# Editing a minibinder against a Serratia DUF2913 family protein

The target is a DUF2913 family protein from Serratia.

Target sequence: MRSDSVSQDILPELARFAWCGLVALRLAQQQGRALSDLQQRLFLMQWLASAQKQKRFPKCVASDIAWLLMQGKKYGFAAKLSHKLDYLYRSTSGVLELQSDLFRLTYFLETLKPMDWQNEQVTQEEWTQGFSANASTSTVYAAKALLESNYNEAGQLLTPMSLRFAGDTGVCLHSWHSATFPINAIQTSTVWRYSRCCQYRAARL

Starting binder: MDPEELRDRVVEISVRFLRTGDASDVEPAFEELAANAPPGQQERVIASLEVLFDLVSPSDPKMYRQLQRLLARFAAAAPQ

Co-folded model of the target and the binder:
Amino acid sequence: MRSDSVSQDILPELARFAWCGLVALRLAQQQGRALSDLQQRLFLMQWLASAQKQKRFPKCVASDIAWLLMQGKKYGFAAKLSHKLDYLYRSTSGVLELQSDLFRLTYFLETLKPMDWQNEQVTQEEWTQGFSANASTSTVYAAKALLESNYNEAGQLLTPMSLRFAGDTGVCLHSWHSATFPINAIQTSTVWRYSRCCQYRAARL
Amino acid sequence: MDPEELRDRVVEISVRFLRTGDASDVEPAFEELAANAPPGQQERVIASLEVLFDLVSPSDPKMYRQLQRLLARFAAAAPQ
Repeated sequence: MRSDSVSQDILPELARFAWCGLVALRLAQQQGRALSDLQQRLFLMQWLASAQKQKRFPKCVASDIAWLLMQGKKYGFAAKLSHKLDYLYRSTSGVLELQSDLFRLTYFLETLKPMDWQNEQVTQEEWTQGFSANASTSTVYAAKALLESNYNEAGQLLTPMSLRFAGDTGVCLHSWHSATFPINAIQTSTVWRYSRCCQYRAARL
Repeated sequence: MDPEELRDRVVEISVRFLRTGDASDVEPAFEELAANAPPGQQERVIASLEVLFDLVSPSDPKMYRQLQRLLARFAAAAPQ
């Protein structure tokens, strides 16, 4: 069950947050700062920490700020904070033709990792026959062969894609919305199916 | 307009404002940008001006007032 006010507040506020971070970075670069990858990370960590401390953005954004700060602390240069902000902006701003469907899937999977979700690819045989999920881990599964065949070279989804979840899928809802997947995607127990972003020619599963 | 182009244009105009401290100098450029943009571009211009508040010290009241003038101009002119 979703409230209309929560849904309306989340996406525009996430887009505004990501936009502000990207603008702040670009302004710093125009002033001769944050030019190297290391300097960009340090600038964005400072910007994110300041935004968190000052509560510059609404509560619905606070978890994304904390997540980005944790990514920067845990992974250093590998965090790719500017790319994560760009991904967040593109996935929440309604400019879907500028993002591939594969890019949005990748973003969704990346946002699950801090919640201790694993992503795994299985063989077509395992996917077809069924496989036993590790009961002690939260994992999202995809068939490797379907990932390779369901998307074209531009990353557009051509054939409906299924993801299989072992764990509490309720905690994935925010990430699903942030990746701009359809909220009304068909969920049957541990399987979410989707065909495309709901703003285009997406066929419902 | 692609988001990177919009961002580059907003930043270019913002840098000019930071150098001159003169809202009148940049106001027409911000207006042109907002008018030529897809739906929601005025929100992006407003958000960008709010980033400038983080850069302008409250101890520089002239610059701060010029920035408030810019923001008020676009908030008053924006449709919903």

All structures here are predicted, and every effect on binding is a computed judgment of the interface, not a measurement.

## Mutant 1: D54G

Binder D54, on helix 3, forms a salt bridge with target R56, and glycine removes its side chain. Predicted affinity falls, so the starting design remains the baseline. G54 has no lasting contact with the target. Losing touch with R56 is the likely cost, and glycine may also loosen the helix.

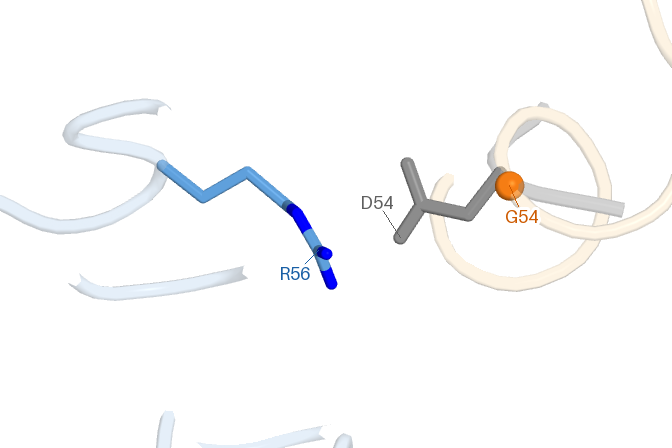
D54G beside target R56, with the old side chain in gray, the new residue in orange and the target in blue. Only one of the repeated predictions is pictured each time, with dashes for its possible hydrogen bonds; the text follows the consensus of the predictions, so the two can differ.

## Mutant 2: D2I, L18Y, E50D

In the binder, loop residue D2 grazes target L98, L18 on helix 1 grazes target Q31, and E50 on helix 3 pairs with target R16. Editing all three brings a large predicted loss. The binder can no longer be placed reliably, so there are no new contacts to read. Aspartate may be too short to reach R16, or tyrosine too bulky for its spot, but neither effect is isolated.

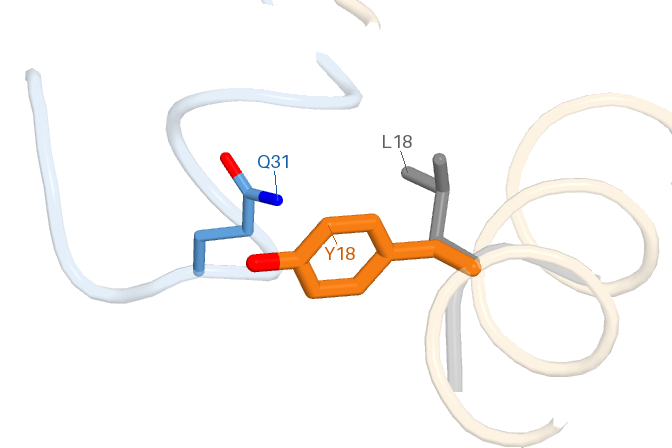
L18Y near target Q31, with the mutant laid onto the baseline pose.

## Mutant 3: R7K, V11A, S48H

Binder R7, on helix 1, lies across target W19, L22 and V23 and forms a salt bridge with D86. One turn along, V11 meets target R26, L27 and Q30, while S48 on helix 3 hydrogen-bonds to target W19. Predicted affinity falls sharply, and the binding mode becomes uncertain. Alanine probably gives up useful packing, and histidine may crowd W19 where serine fits, though any of the edits could be responsible.

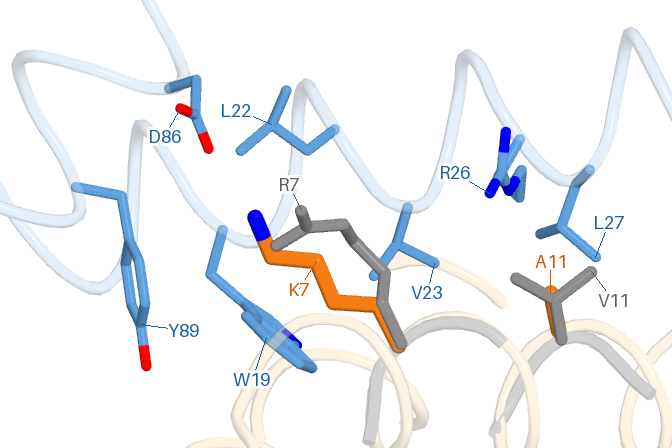
R7K and V11A superimposed on the baseline pose, among target W19, V23, R26, L27 and D86.

## Mutant 4: R7V, D54W, L55W

These edits replace binder R7 and D54, the salt-bridge partners of target D86 and R56, along with L55, which rests against target L27 from helix 3. Predicted affinity rises, and all three edits enter the baseline.

V7 touches target W19 and R26, W54 lies against target R56, and W55 spreads over target A24, L27, A28 and F43. An indole ring can cover more of this nonpolar patch than leucine does, and it also offers arginine a favorable flat face. The added packing plausibly outweighs the lost salt bridges, although no single edit can take the credit.

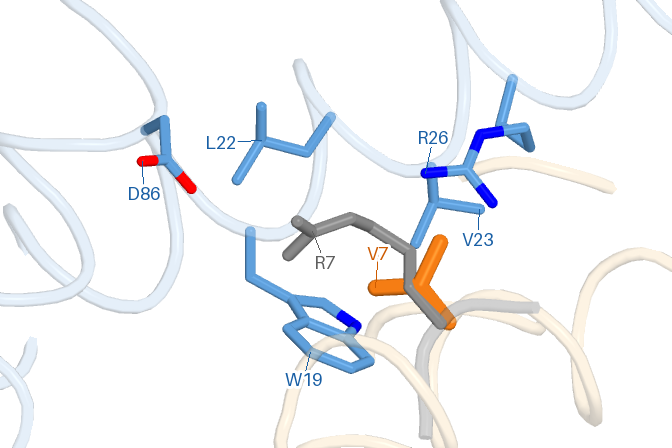
R7V with target W19, L22, V23, R26 and D86.

## Mutant 5: V15A

Binder V15, on helix 1, sits against target Q30 and is trimmed to alanine. The result is a large predicted loss. Yet A15 still reaches Q30, and binder P3 even picks up target V95, so the contacts do not explain the drop.

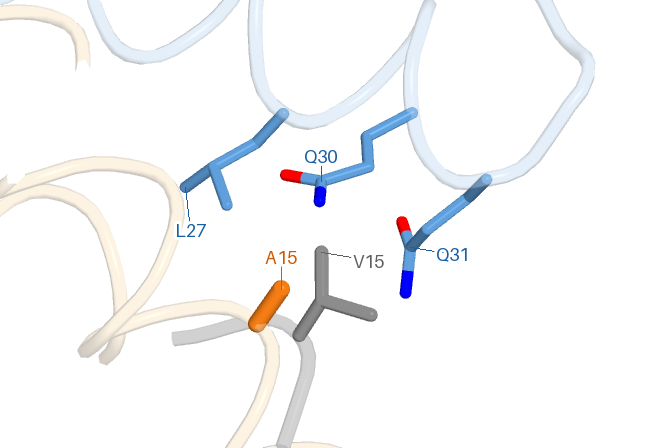
V15A beside target L27, Q30 and Q31.

## Mutant 6: V51Q

Glutamine replaces binder V51, which nestles against target C20, V23 and A24 from helix 3. Predicted affinity falls steeply, and no dependable arrangement of the complex emerges. Those target side chains are small and largely nonpolar, so a longer, polar residue would probably find little room and few hydrogen-bond partners.

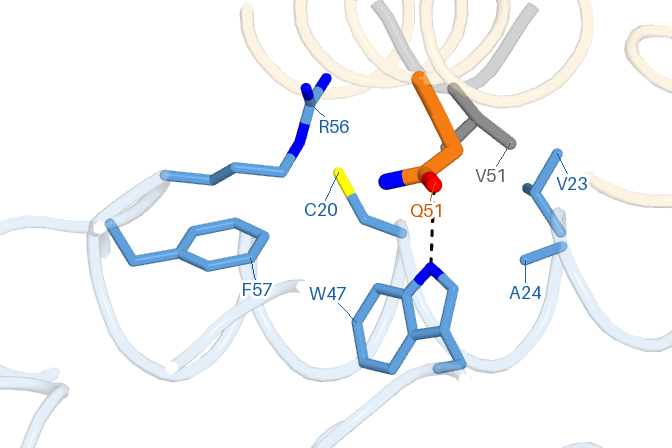
V51Q with target C20, V23, A24, W47, R56 and F57.

## Mutant 7: L6V, D8E, L52I

On binder helix 1, L6 contacts target W19 and D8 pairs with target R26, while L52 on helix 3 only brushes target L27. Together the edits give a predicted loss. Each new residue keeps its predecessor's partner, but binder V7 loses target R26 as binder P3 gains target V95. Small changes in length and branching may disturb the fit even when the chemistry is conserved.

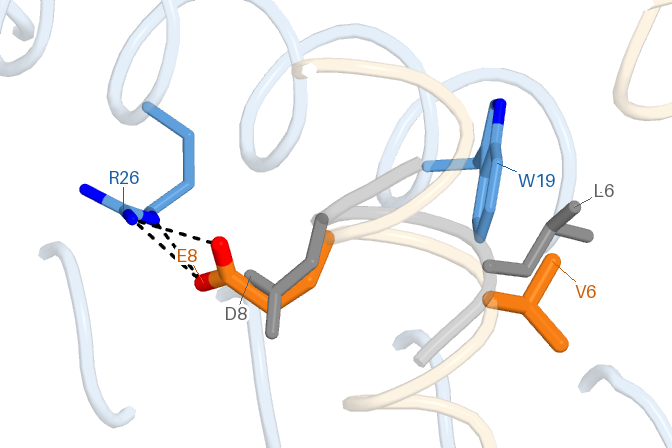
D8E and L6V with target R26 and W19.

## Mutant 8: P3E

Binder P3, at the start of helix 1, leans on target Y89. With glutamate there, predicted affinity falls. E3 stays against Y89 and adds a hydrogen bond to it, and binder W55 gains target Q31. Nothing in these contacts accounts for the loss.

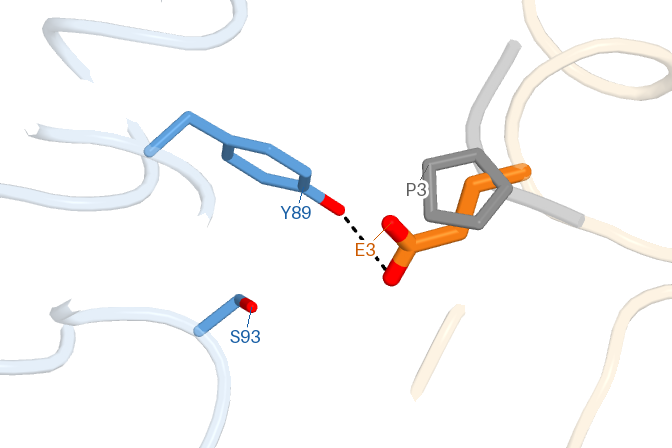
P3E near target Y89 and S93.

## Mutant 9: P3L, E4L, A47L

Leucine replaces binder P3, which touches target Y89; its neighbor E4, which pairs with target R90; and A47 on helix 3, which skims target R16, W19 and C20. A large predicted loss follows.

L3 contacts target W19, Y89 and R90, L4 keeps only slight contact with target R26 and R90, and L47 presses on the residues that alanine skimmed. The E4 salt bridge is gone, as is the one from binder E50 to target R16, and binder W55 loses target A24. The new nonpolar contacts apparently fail to repay these losses. L47 may push R16 away from E50, but it is not tested alone.

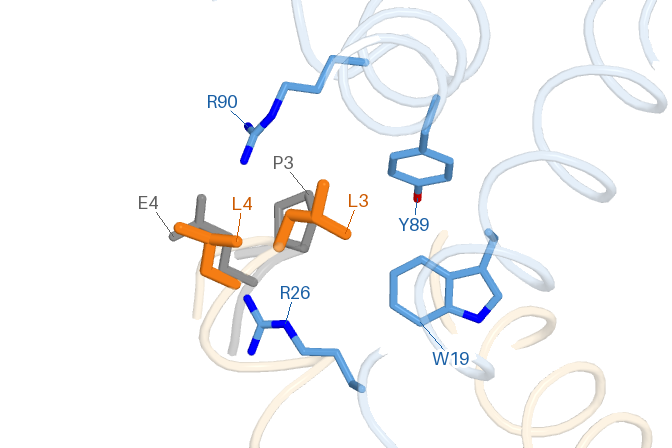
P3L and E4L with target W19, R26, Y89 and R90.

## Mutant 10: V10E

Binder V10, on helix 1, makes only glancing contact with target V23. Changing it to glutamate sends predicted affinity far down and leaves the binder's position unresolved. A likely cause is the cost of burying a charge beside a hydrophobic surface, which can be high even where the original contact is light.

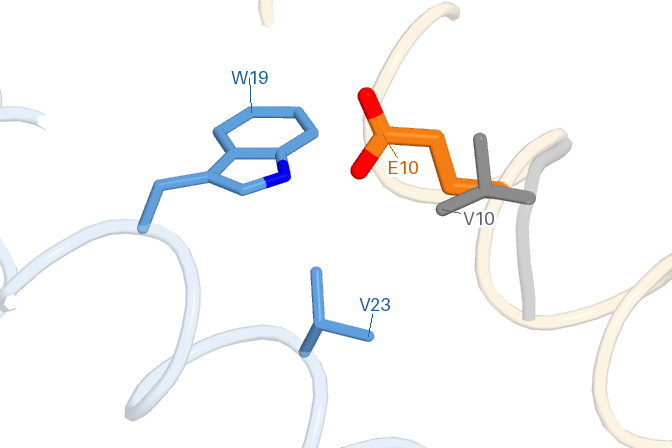
V10E overlaid on the baseline pose, near target W19 and V23.

## Mutant 11: L67A

Binder L67 sits on helix 4 and has no persistent contact with the target. Shortening it to alanine yields a predicted gain, and L67A joins the baseline. A67 does not engage the target either. Elsewhere, binder W55 trades target A24 for Q31, and binder V15 lets go of target Q30. The effect is presumably indirect, perhaps through how the binder's helices settle together.

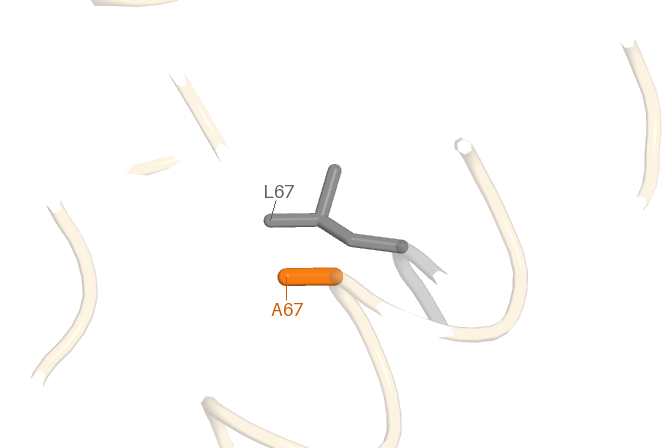
L67A, with no target residue close enough to draw.

## Mutant 12: A47I, E50T, V51H

All three edits lie on binder helix 3, where A47 lightly touches target R16, W19 and C20, E50 pairs with target R16, and V51 covers target C20, V23 and A24. The predicted loss is large, with no trustworthy placement of the binder. Histidine may suit the nonpolar patch as poorly as glutamine seems to, but the removed charge and the bulkier residue at 47 could also contribute.

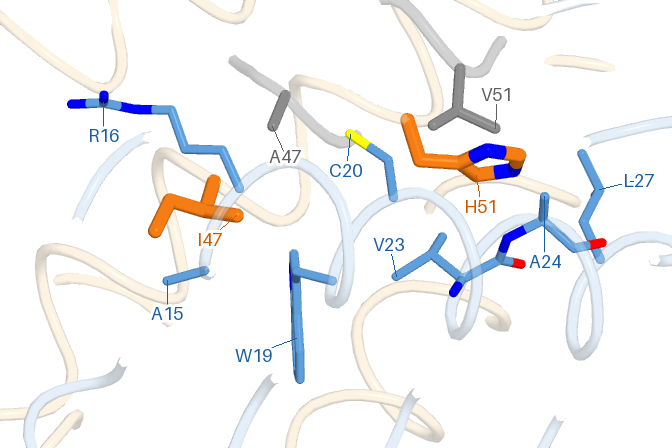
V51H and A47I with target R16, W19, C20, V23 and A24.

## Mutant 13: R44Q

Binder R44, on helix 3, lies against target W19 and Y89, with a backbone hydrogen bond to W19 and another hydrogen bond to Y89. Glutamine leaves predicted affinity about level, and the baseline keeps arginine. Q44 preserves the hydrogen bonds and the packing against W19, losing only the packing against Y89. The positive charge therefore seems dispensable.

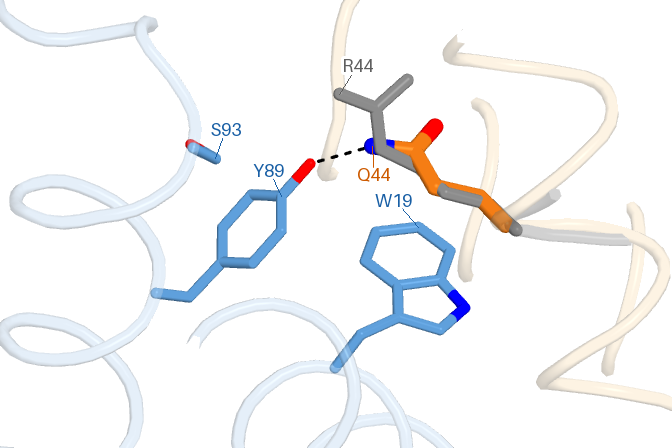
R44Q with target W19, Y89 and S93.

## Mutant 14: V7F

Phenylalanine replaces binder V7, which contacts target W19 and R26. Predicted affinity is essentially unchanged, so valine stays. F7 additionally reaches target L22 and V23, and binder S14, V15 and W55 gain target L27, Q30 and A24, respectively. However, binder V11 loses target L27 and Q30. The ring appears to redistribute packing along helix 1 with no net benefit.

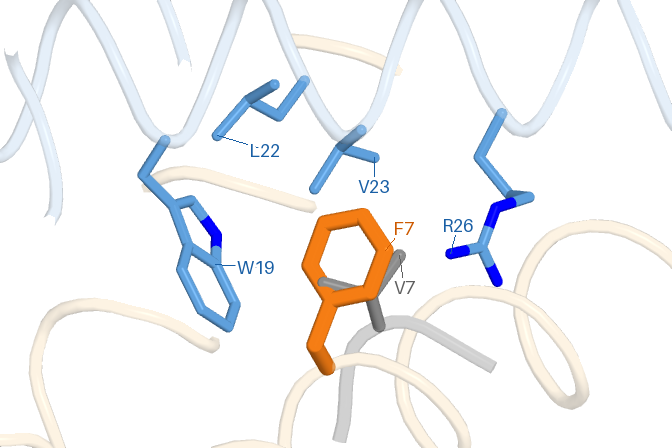
V7F with target W19, L22, V23 and R26.

## Mutant 15: P3E

This edit now goes into the baseline carrying L67A, where binder P3 touches target Y89 and V95. Predicted affinity holds roughly steady, and proline is retained. E3 again contacts and hydrogen-bonds to Y89, but it gives up V95, and binder V10 loses target V23. Compared with mutant 8, this suggests that the edit's cost depends on its background. In neither does the added hydrogen bond bring a predicted gain.

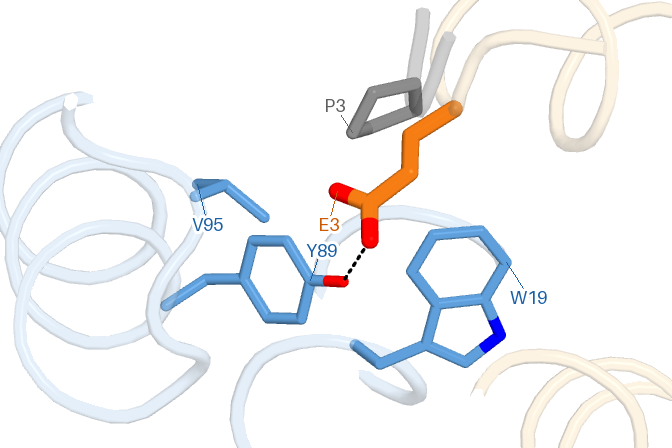
P3E with target W19, Y89 and V95.

## Mutant 16: R44Y, W55E, M63K

Binder R44 engages target W19 and Y89, W55 covers target L27, A28, Q31 and F43, and M63 on helix 4 has no stable target partner. With these three edited, predicted affinity falls.

Y44 contacts target A15, W19 and Y89 and keeps the backbone hydrogen bond, but loses the one to Y89. E55 retains only L27 from the old patch while forming a salt bridge with target R33. K63 remains unengaged, and binder V10 loses target V23. The new salt bridge is probably a poor exchange for tryptophan's broad coverage, though the other edits may share the blame.

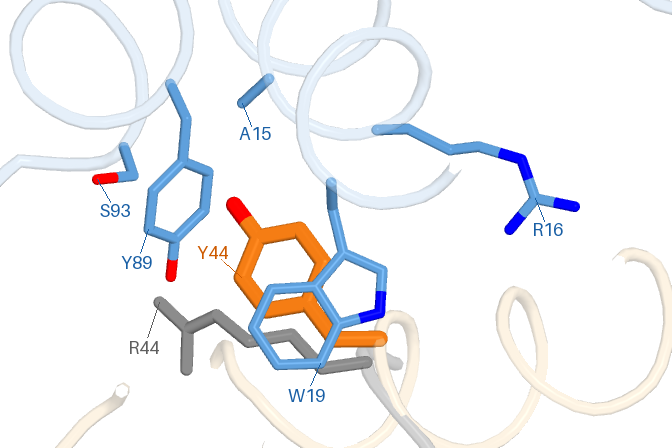
R44Y with target A15, R16, W19, Y89 and S93.

## Mutant 17: P3A, V51F, L52I

Binder P3 rests on target Y89 and V95, V51 fits against target C20, V23 and A24, and L52 just reaches target L27. The combination produces a large predicted loss, and the docking is too uncertain to interpret. Phenylalanine is nonpolar, so if position 51 is responsible, size is the likely problem. That would also fit glutamine and histidine, both larger than valine, although only glutamine is tested alone.

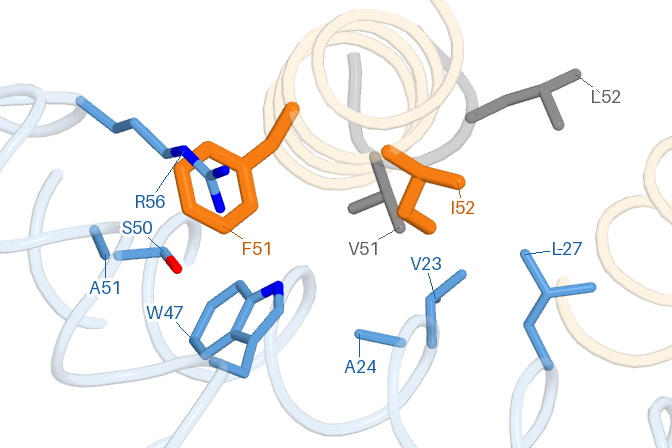
V51F and L52I laid onto the baseline pose, near target V23, A24, L27, W47 and R56.

## The final design and what the target wants

The best design is mutant 11, which carries R7V, D54W, L55W and L67A. It shows a large predicted gain over the start, and its interface is modelled with confidence.

Final binder: MDPEELVDRVVEISVRFLRTGDASDVEPAFEELAANAPPGQQERVIASLEVLFWWVSPSDPKMYRQAQRLLARFAAAAPQ

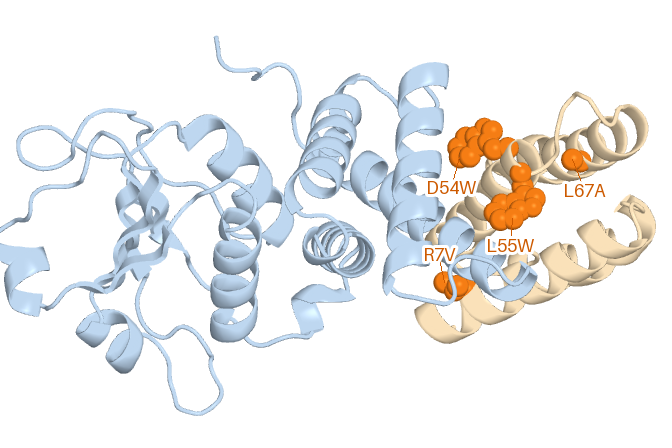
The final complex, with the target in pale blue, the binder in pale orange and the side chains that differ from the start as orange spheres.

The predictions favor a binder whose helices 1 and 3 cover the target's largely nonpolar helical surface from W19 to A28. On helix 3, they favor a compact hydrophobic residue at 51, with valine fitting target C20, V23 and A24. Large aromatics, introduced together with R7V, suit the next turn: W54 against target C20, R56 and F57, and W55 over target L27, A28, Q31 and F43. Binder S48 and the backbone contact at 44 supply hydrogen bonds to target W19, and either arginine or glutamine serves at 44.

On helix 1, the favored face is nonpolar, made of binder P3, L6, V7, V10, V11 and L18, with phenylalanine also tolerated at 7. Acidic residues flank this packing, with binder E4 and D8 pairing with target R26, and E50 on helix 3 with target R16. The predictions also prefer valine to alanine at binder position 15 and alanine to leucine at 67, for reasons the contacts leave open.

They disfavor a larger or polar residue at binder position 51, glutamate at 10 and glycine at 54. Less certainly, because the edits come in groups, they argue against enlarging A47, replacing E50 or putting glutamate at 55.